Reshaping a helical minibinder against cytochrome P460

The surface this binder covers on bacterial cytochrome P460 runs from a proline-containing loop and the short helix after it, across strands bearing nonpolar side chains, to a helix near the target's C-terminus. The 74-residue binder meets it with its first and third helices.

The target sequence is MKRRLTLSAAVLGVTTAFAGADQVPYPQGYRNWVHVKSMVIQEGHPLFASFGGIHHIYGNAKAIAGYEAGRFEDGAVIVFDLLEAQADGHALVEGPRKVLGVMHKDARRYAATGGWGFEGFAGGDPKQRVVGENAKTACFDCHASQAGHDYVFSRKRDR

The starting binder is DDLEKDLKKLKKLMEKLFKAVEKGKDPKKIYKLMDKIEKLLDKIQKKDNSEEIQEIKHWFRFLKAMIENKDKAQ

Folding the sequences together gives this model.
Amino acid sequence: MKRRLTLSAAVLGVTTAFAGADQVPYPQGYRNWVHVKSMVIQEGHPLFASFGGIHHIYGNAKAIAGYEAGRFEDGAVIVFDLLEAQADGHALVEGPRKVLGVMHKDARRYAATGGWGFEGFAGGDPKQRVVGENAKTACFDCHASQAGHDYVFSRKRDR
Amino acid sequence: DDLEKDLKKLKKLMEKLFKAVEKGKDPKKIYKLMDKIEKLLDKIQKKDNSEEIQEIKHWFRFLKAMIENKDKAQ
């Protein structure tokens, strides 16, 4: 059984039914957006215990334009969708969602963090926000290393 | 040897952190462990500042914030 909620230190809180005016919106419908890339983190990886599984990056239309331009306009949204990877014979299949990470570009609203709002949703639950007011220390301080790519770690393949 | 050794140590510390959080260990011990991991990540990054290492540090910081948010919420 792999539904440990430890990643979900956030789940400890059930903390956060609250949505403020400056909060990053839940990315409704993101699974219909453009798939940017995927990665499987397997046993042996330093972060396997917490982030092991299959993850996908999705981008809305403005995010896709941003990947192509090297700079993202307001309204660009990038989603990190992490699921458990479950063995099914000689295949790995998607299991339960572990966390949904979101970057939302709004240069005025998120000026303190490079124009990006950052949030995570434990289990992918819109009511279980895990970053809250800590976007700078939790997310942006590391993303600052990617200033040359408008603070985005992921890259989009052309084909 | 040095980088590979550091990465193996990182894996073990991350596993230890995961278990400590899962078991609800004393917050002081969890914070100490997170400090250890952060210092080790800084050391690794000085040797290998690849995008992979930067991403690992990013995800660790995200995890750290989740743990700290729980601690503040009580």

All structures and binding effects here come from computation, and none is measured. Each design makes one or two replacements in the template, the best design so far, and is compared with it.

1. Suppose H58N and N69M were introduced into the binder. What would happen to its binding? It would probably weaken. In the template, binder His58 lies against the target's Cys142, His143 and Phe153, while binder Asn69 hydrogen-bonds to the backbone of target Val130. Methionine's side chain cannot donate that bond, but the new complex is too uncertainly placed to blame either replacement. The template stays.

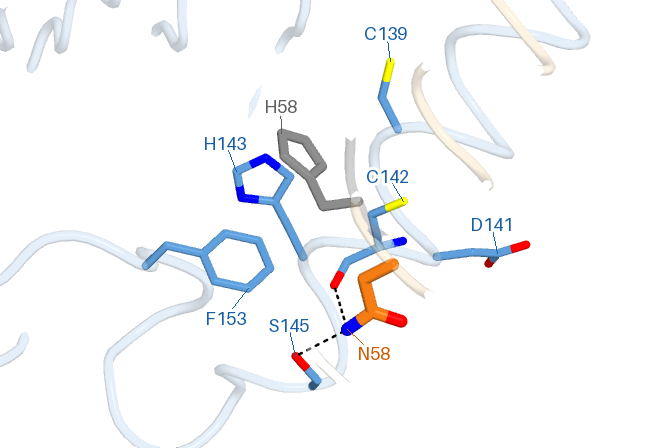
H58N near target Cys142, His143 and Phe153, with the old side chain in gray, the new one in orange and target residues in blue. These views use one predicted model apiece and draw its polar contacts as dashes; the text counts only contacts that most of the models share.

2. Do E51R and E55D make this a weaker binder? No, predicted binding is about unchanged. Binder Glu51 forms a salt bridge with target Arg155, and binder Glu55 rests on target Phe153. Reversing the charge at 51 might seem costly, yet no penalty shows, and without a reliable model of the new complex the reason is unclear. Neither replacement is kept.

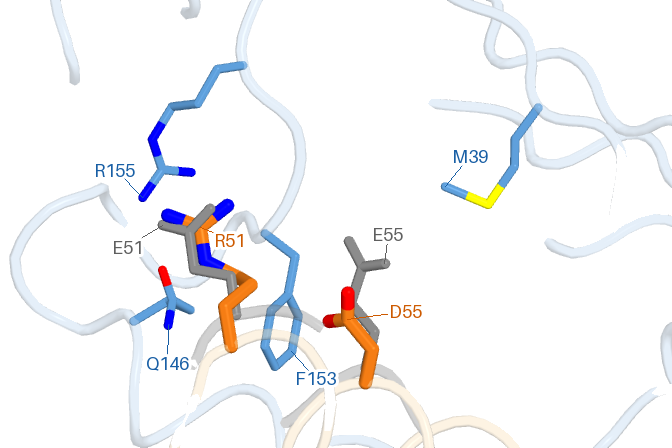
E51R and E55D near target Gln146, Phe153 and Arg155.

3. Does N69Q leave binding intact? Yes, it is predicted to be essentially untouched. The longer amide on the binder's third helix gives up the hydrogen bond to target Val130 and leans against that residue instead. Elsewhere, binder Met66 reaches target Phe51, while binder Arg61 loses its salt bridge to target Asp141. These shifts may offset each other, and the template stays.

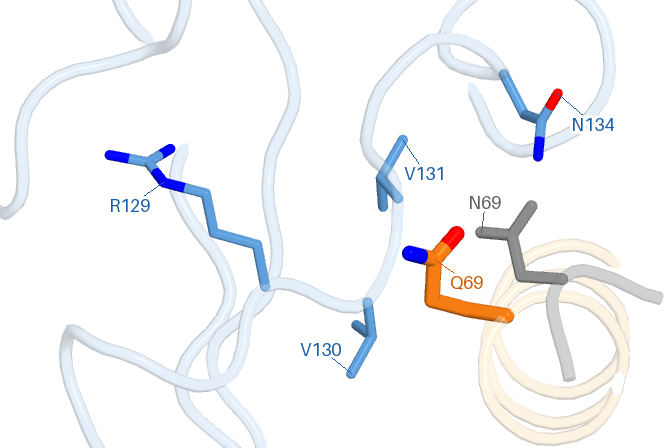
N69Q beside target Arg129, Val130 and Val131.

4. Would E51D and R61M tighten or loosen the grip on the target? Tighten it, the model predicts. Binder position 51 trades its salt bridge with target Arg155 for a hydrogen bond to target Gln146. Binder position 61 leaves target Asp141 and Cys142 and settles on Ala138, a small nonpolar residue that plausibly suits methionine. This design alone cannot divide the credit, and both replacements enter the template.

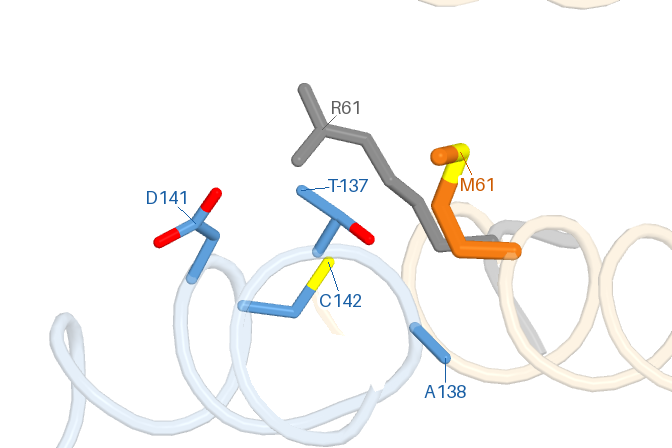
R61M beside target Ala138, Asp141 and Cys142.

5. Suppose the binder carried F62Y. How would its binding respond? It would likely weaken. Binder Phe62 sits among the target's Phe51, Val99, Gly120, Val130 and Val131. Tyrosine adds a hydroxyl that needs both room and a polar partner, and this greasy pocket may offer neither. That remains an inference, since the altered binder cannot be placed with confidence. Phenylalanine stays.

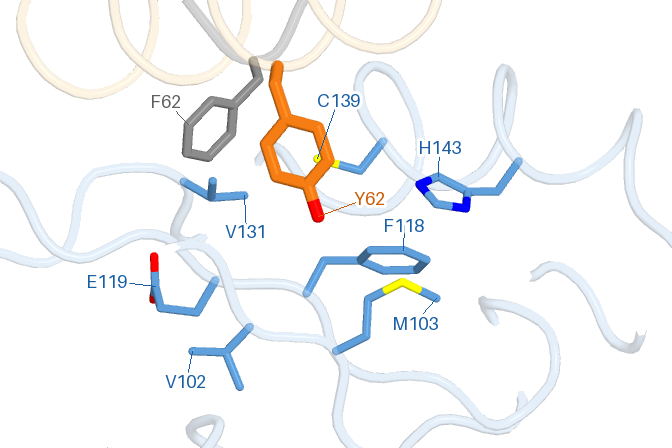
F62Y with target Phe118, Glu119, Val131 and Cys139.

6. Does K11Y make this a weaker binder? No, a stronger one is predicted. Lys11, on the binder's first helix, forms a salt bridge with target Glu43 and touches Gly44 and Pro46. Tyrosine gives up the bridge but lies along target Gly44, His45 and Pro46, where a flat ring probably covers the loop better than a flexible chain. Binder Phe62 also gains a backbone hydrogen bond with target Ala138. Tyr11 joins the template.

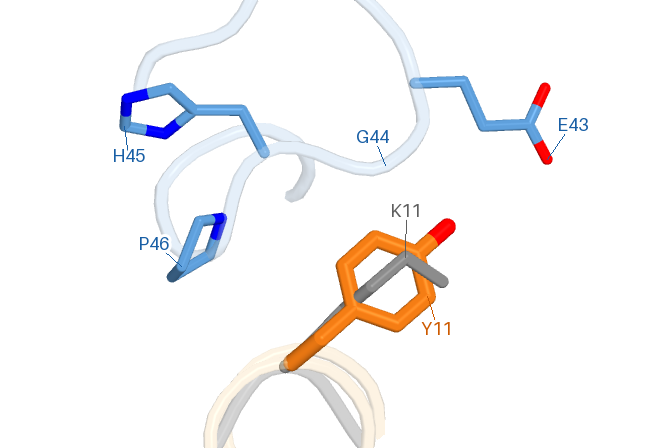
K11Y along target Glu43, Gly44, His45 and Pro46.

7. Does N69Q leave binding intact in this updated template? No, here it is predicted to impair binding. Asparagine and glutamine alike only graze target Arg129 and Val130, so the local contacts do not explain the drop, though binder His58 loses touch with target Cys139. The same replacement can fare differently as the rest of the binder changes. Asn69 stays.

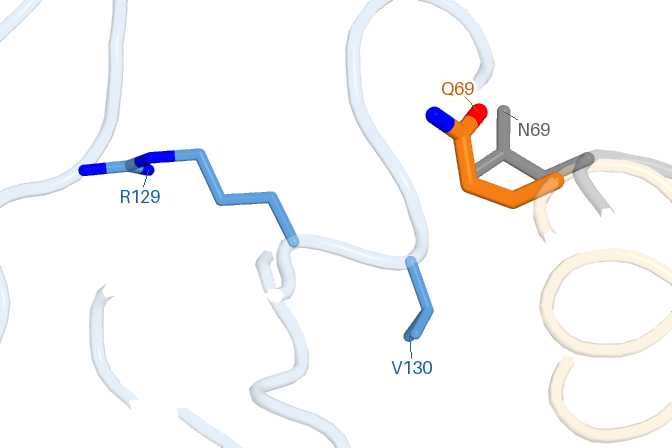
N69Q near target Arg129 and Val130.

8. Would M14D tighten or loosen the grip? It is expected to tighten it. Binder Met14 merely brushes target Pro46, Leu47 and Ala49. Aspartate rests on target Leu47 and hydrogen-bonds to the backbone of Ala49 and Ser50, and to the Ser50 side chain. These residues lie in a short helix whose first turn likely offers free NH groups to a carboxylate. Nearby, binder Leu7 and Leu10 gain packing and Tyr11 bonds to target Glu43, although Tyr11 leaves target His45 and binder Trp59 leaves target Leu47. Asp14 is carried forward.

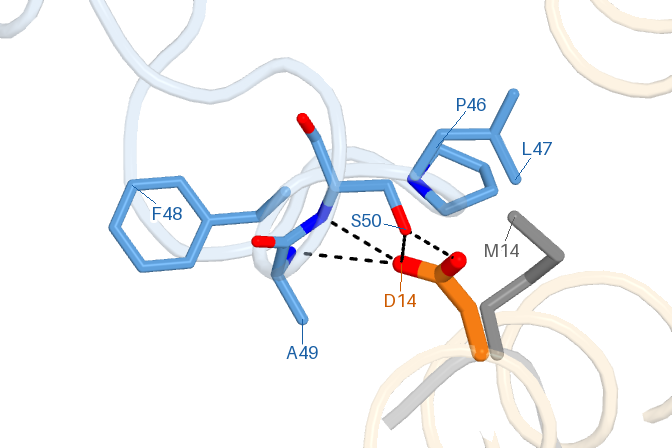
M14D beside target Leu47, Ala49 and Ser50.

9. Suppose L10Q and E15M were introduced. What would happen to binding? It would probably weaken a great deal. Binder Leu10 covers target Pro46 and Leu47, whereas glutamine finds no lasting partner. Binder Met15 does reach target Phe48 and Ala49, where glutamate only skimmed Ala49, but binder Leu7 slips off Pro46 and Tyr11 parts from target Glu43. Lost nonpolar cover on the loop is a plausible cause, although neither replacement is tested alone. Both are dropped.

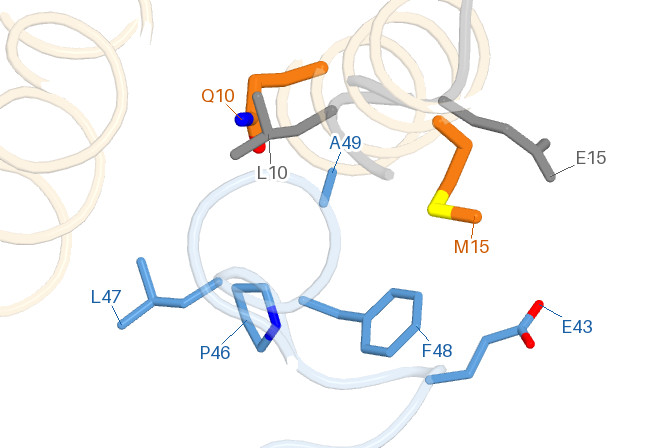
L10Q and E15M near target Pro46, Leu47, Phe48 and Ala49.

10. Do I56V and M61Y make this a weaker binder? Yes, weaker by prediction. Binder Ile56 spans target His45 and Leu47, while the shorter valine reaches only Leu47. Binder Tyr61 meets target Ala138 just as methionine does, so its bulk buys no new partner. Binder Leu7 also leaves target Pro46, and binder Gln54 loses a hydrogen bond to target Ser145. Either replacement could be responsible, and the template stays.

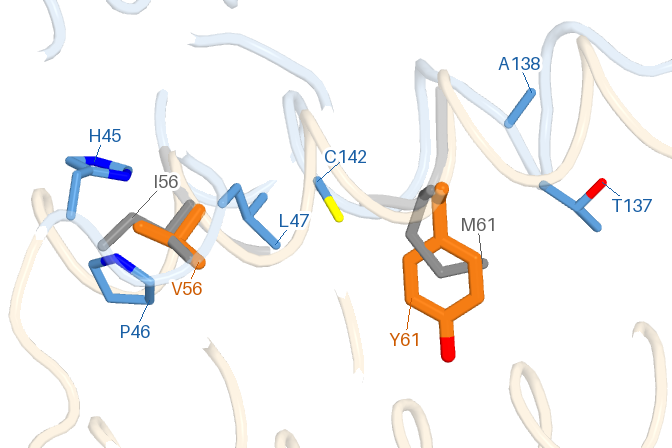
I56V and M61Y with target His45, Leu47 and Ala138.

11. Do W59Y and F60W leave binding intact? No, they are expected to impair it. Binder Trp59 nestles among the target's Ile41, His45, Phe51, His55 and Phe80. Tyrosine keeps most of these and hydrogen-bonds to His55, but loses His45. Either ring at binder position 60 hardly meets target Leu47. Although binder Ile56 and Phe62 gain packing, binder Asp51 and Gln54 lose hydrogen bonds to target Gln146 and Ser145, hinting that the third helix reseats. Neither replacement is kept.

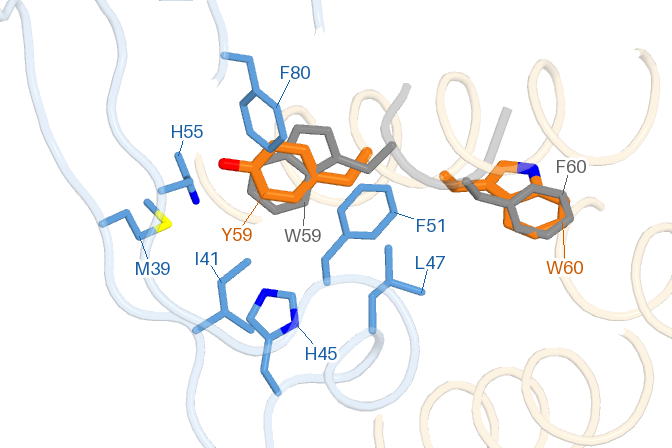
W59Y and F60W with target Ile41, His45, Leu47, Phe51, His55 and Phe80.

12. Would E52Y tighten or loosen the grip? Neither, likely. Binder Glu52 has no persistent contact with the target, and tyrosine only skims target His45 and Pro46, while binder Ile56 picks up Pro46. The ring seems too far out on the rim to bury much surface. The template stays.

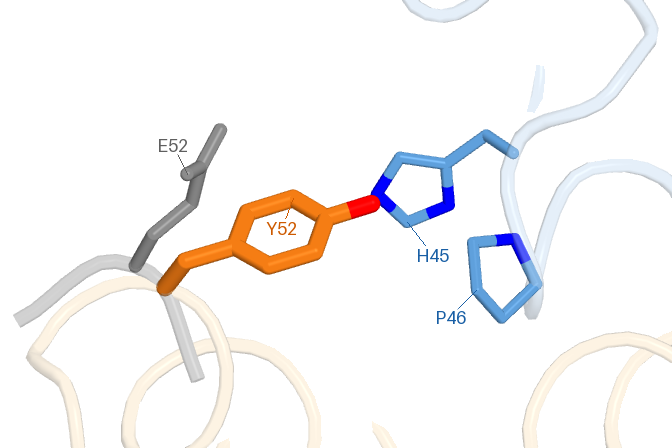
E52Y near target His45 and Pro46.

13. Suppose F18I and N69Q were made together. What would happen to binding? It would likely improve. Binder Phe18 touches target Ala49, and the branched isoleucine fits against both Ala49 and Ser50. Binder position 69 rests on target Val130 before and after, and binder Trp59 regains target Leu47. Since N69Q alone brings no gain in earlier templates, Ile18 is the likelier contributor, though it is never tested by itself. Both enter the template.

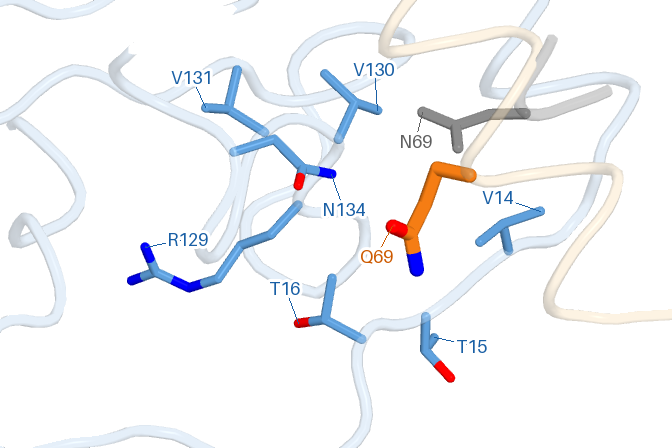
N69Q near target Arg129, Val130 and Val131.

14. Does W59M make this a weaker binder? Yes, the prediction is for weaker binding. Methionine keeps target Leu47 and Phe51 but loses Ile41, His45, His55 and Phe80, all of which binder Trp59 reaches. Being nonpolar is apparently not enough. Together with the earlier tyrosine design, this suggests that the pocket favors the full breadth of an indole ring. Trp59 stays.

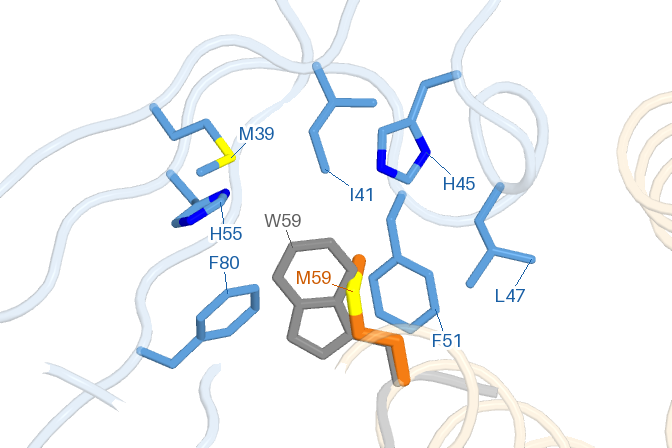
W59M among target Ile41, His45, Leu47, Phe51, His55 and Phe80.

15. Does D51E leave binding intact? Yes, modelled binding is about the same. In this template, binder Asp51 both hydrogen-bonds to target Gln146 and pairs with Arg155. Glutamate keeps only the salt bridge, and binder His58 loses target Cys139. Such tolerance hints that R61M mattered more than E51D in the fourth design, although the template has changed since. Asp51 stays.

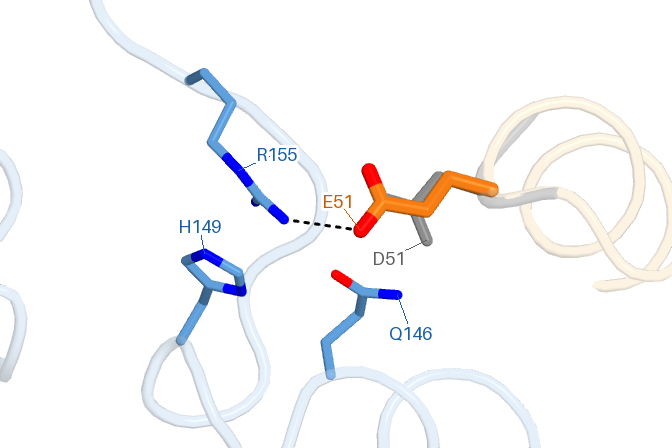
D51E near target Gln146 and Arg155.

16. Would H58S and K70A tighten or loosen the grip? Tighten it, according to the prediction. Binder His58 touches target Cys139, Cys142, His143 and Phe153, and hydrogen-bonds to His143. Serine keeps only Cys142 and Phe153, and binder Gln54 loses a hydrogen bond to target Gln146. Neither lysine nor alanine at binder position 70 holds the target steadily. The contacts do not explain the gain, and smaller size is no general rule, given the weaker design containing H58N. Both replacements are kept.

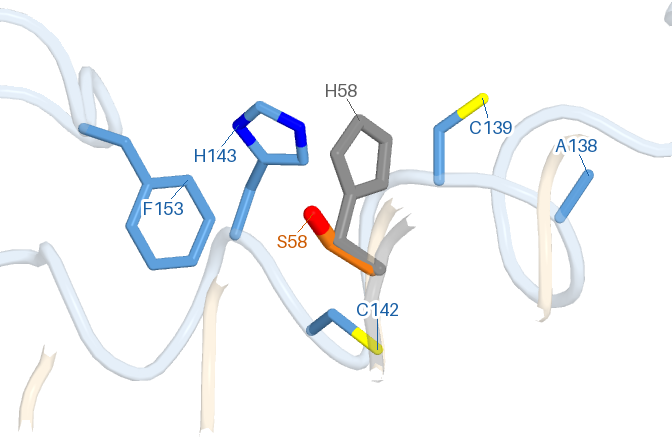
H58S beside target Cys139, Cys142, His143 and Phe153.

That design is the best overall, carrying K11Y, M14D, F18I, E51D, H58S, R61M, N69Q and K70A. It is predicted to bind far better than the starting binder, with a confidently modelled interface.

Its sequence is DDLEKDLKKLYKLDEKLIKAVEKGKDPKKIYKLMDKIEKLLDKIQKKDNSDEIQEIKSWFMFLKAMIEQADKAQ

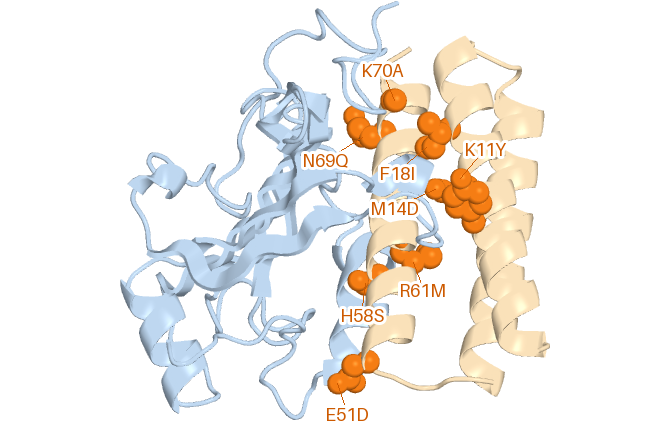
The final complex, with the target in pale blue, the binder in pale orange and side chains that differ from the start as orange spheres.

What does this target want from a binder? On the third helix, the predictions favor tryptophan at 59, filling the pocket around target Phe51 and Phe80, and phenylalanine at 62, against target Val99, Val130 and Val131. Paired replacements give more tentative support to isoleucine at 56, serine at 58 and methionine at 61.

On the first helix, the predictions favor tyrosine at 11 along the loop bearing target Pro46, and aspartate at 14 to accept hydrogen bonds from target Ala49 and Ser50. Leucine at 10 and isoleucine at 18 appear to suit the neighboring surface.

They disfavor a smaller side chain at binder position 59, a ring hydroxyl at 62 and probably a polar residue at 10. Binder positions 51 and 52 seem tolerant, and the effect at 69 depends on context. Overall, the predicted improvements lean on close nonpolar fit and well-placed hydrogen bonds more than on salt bridges.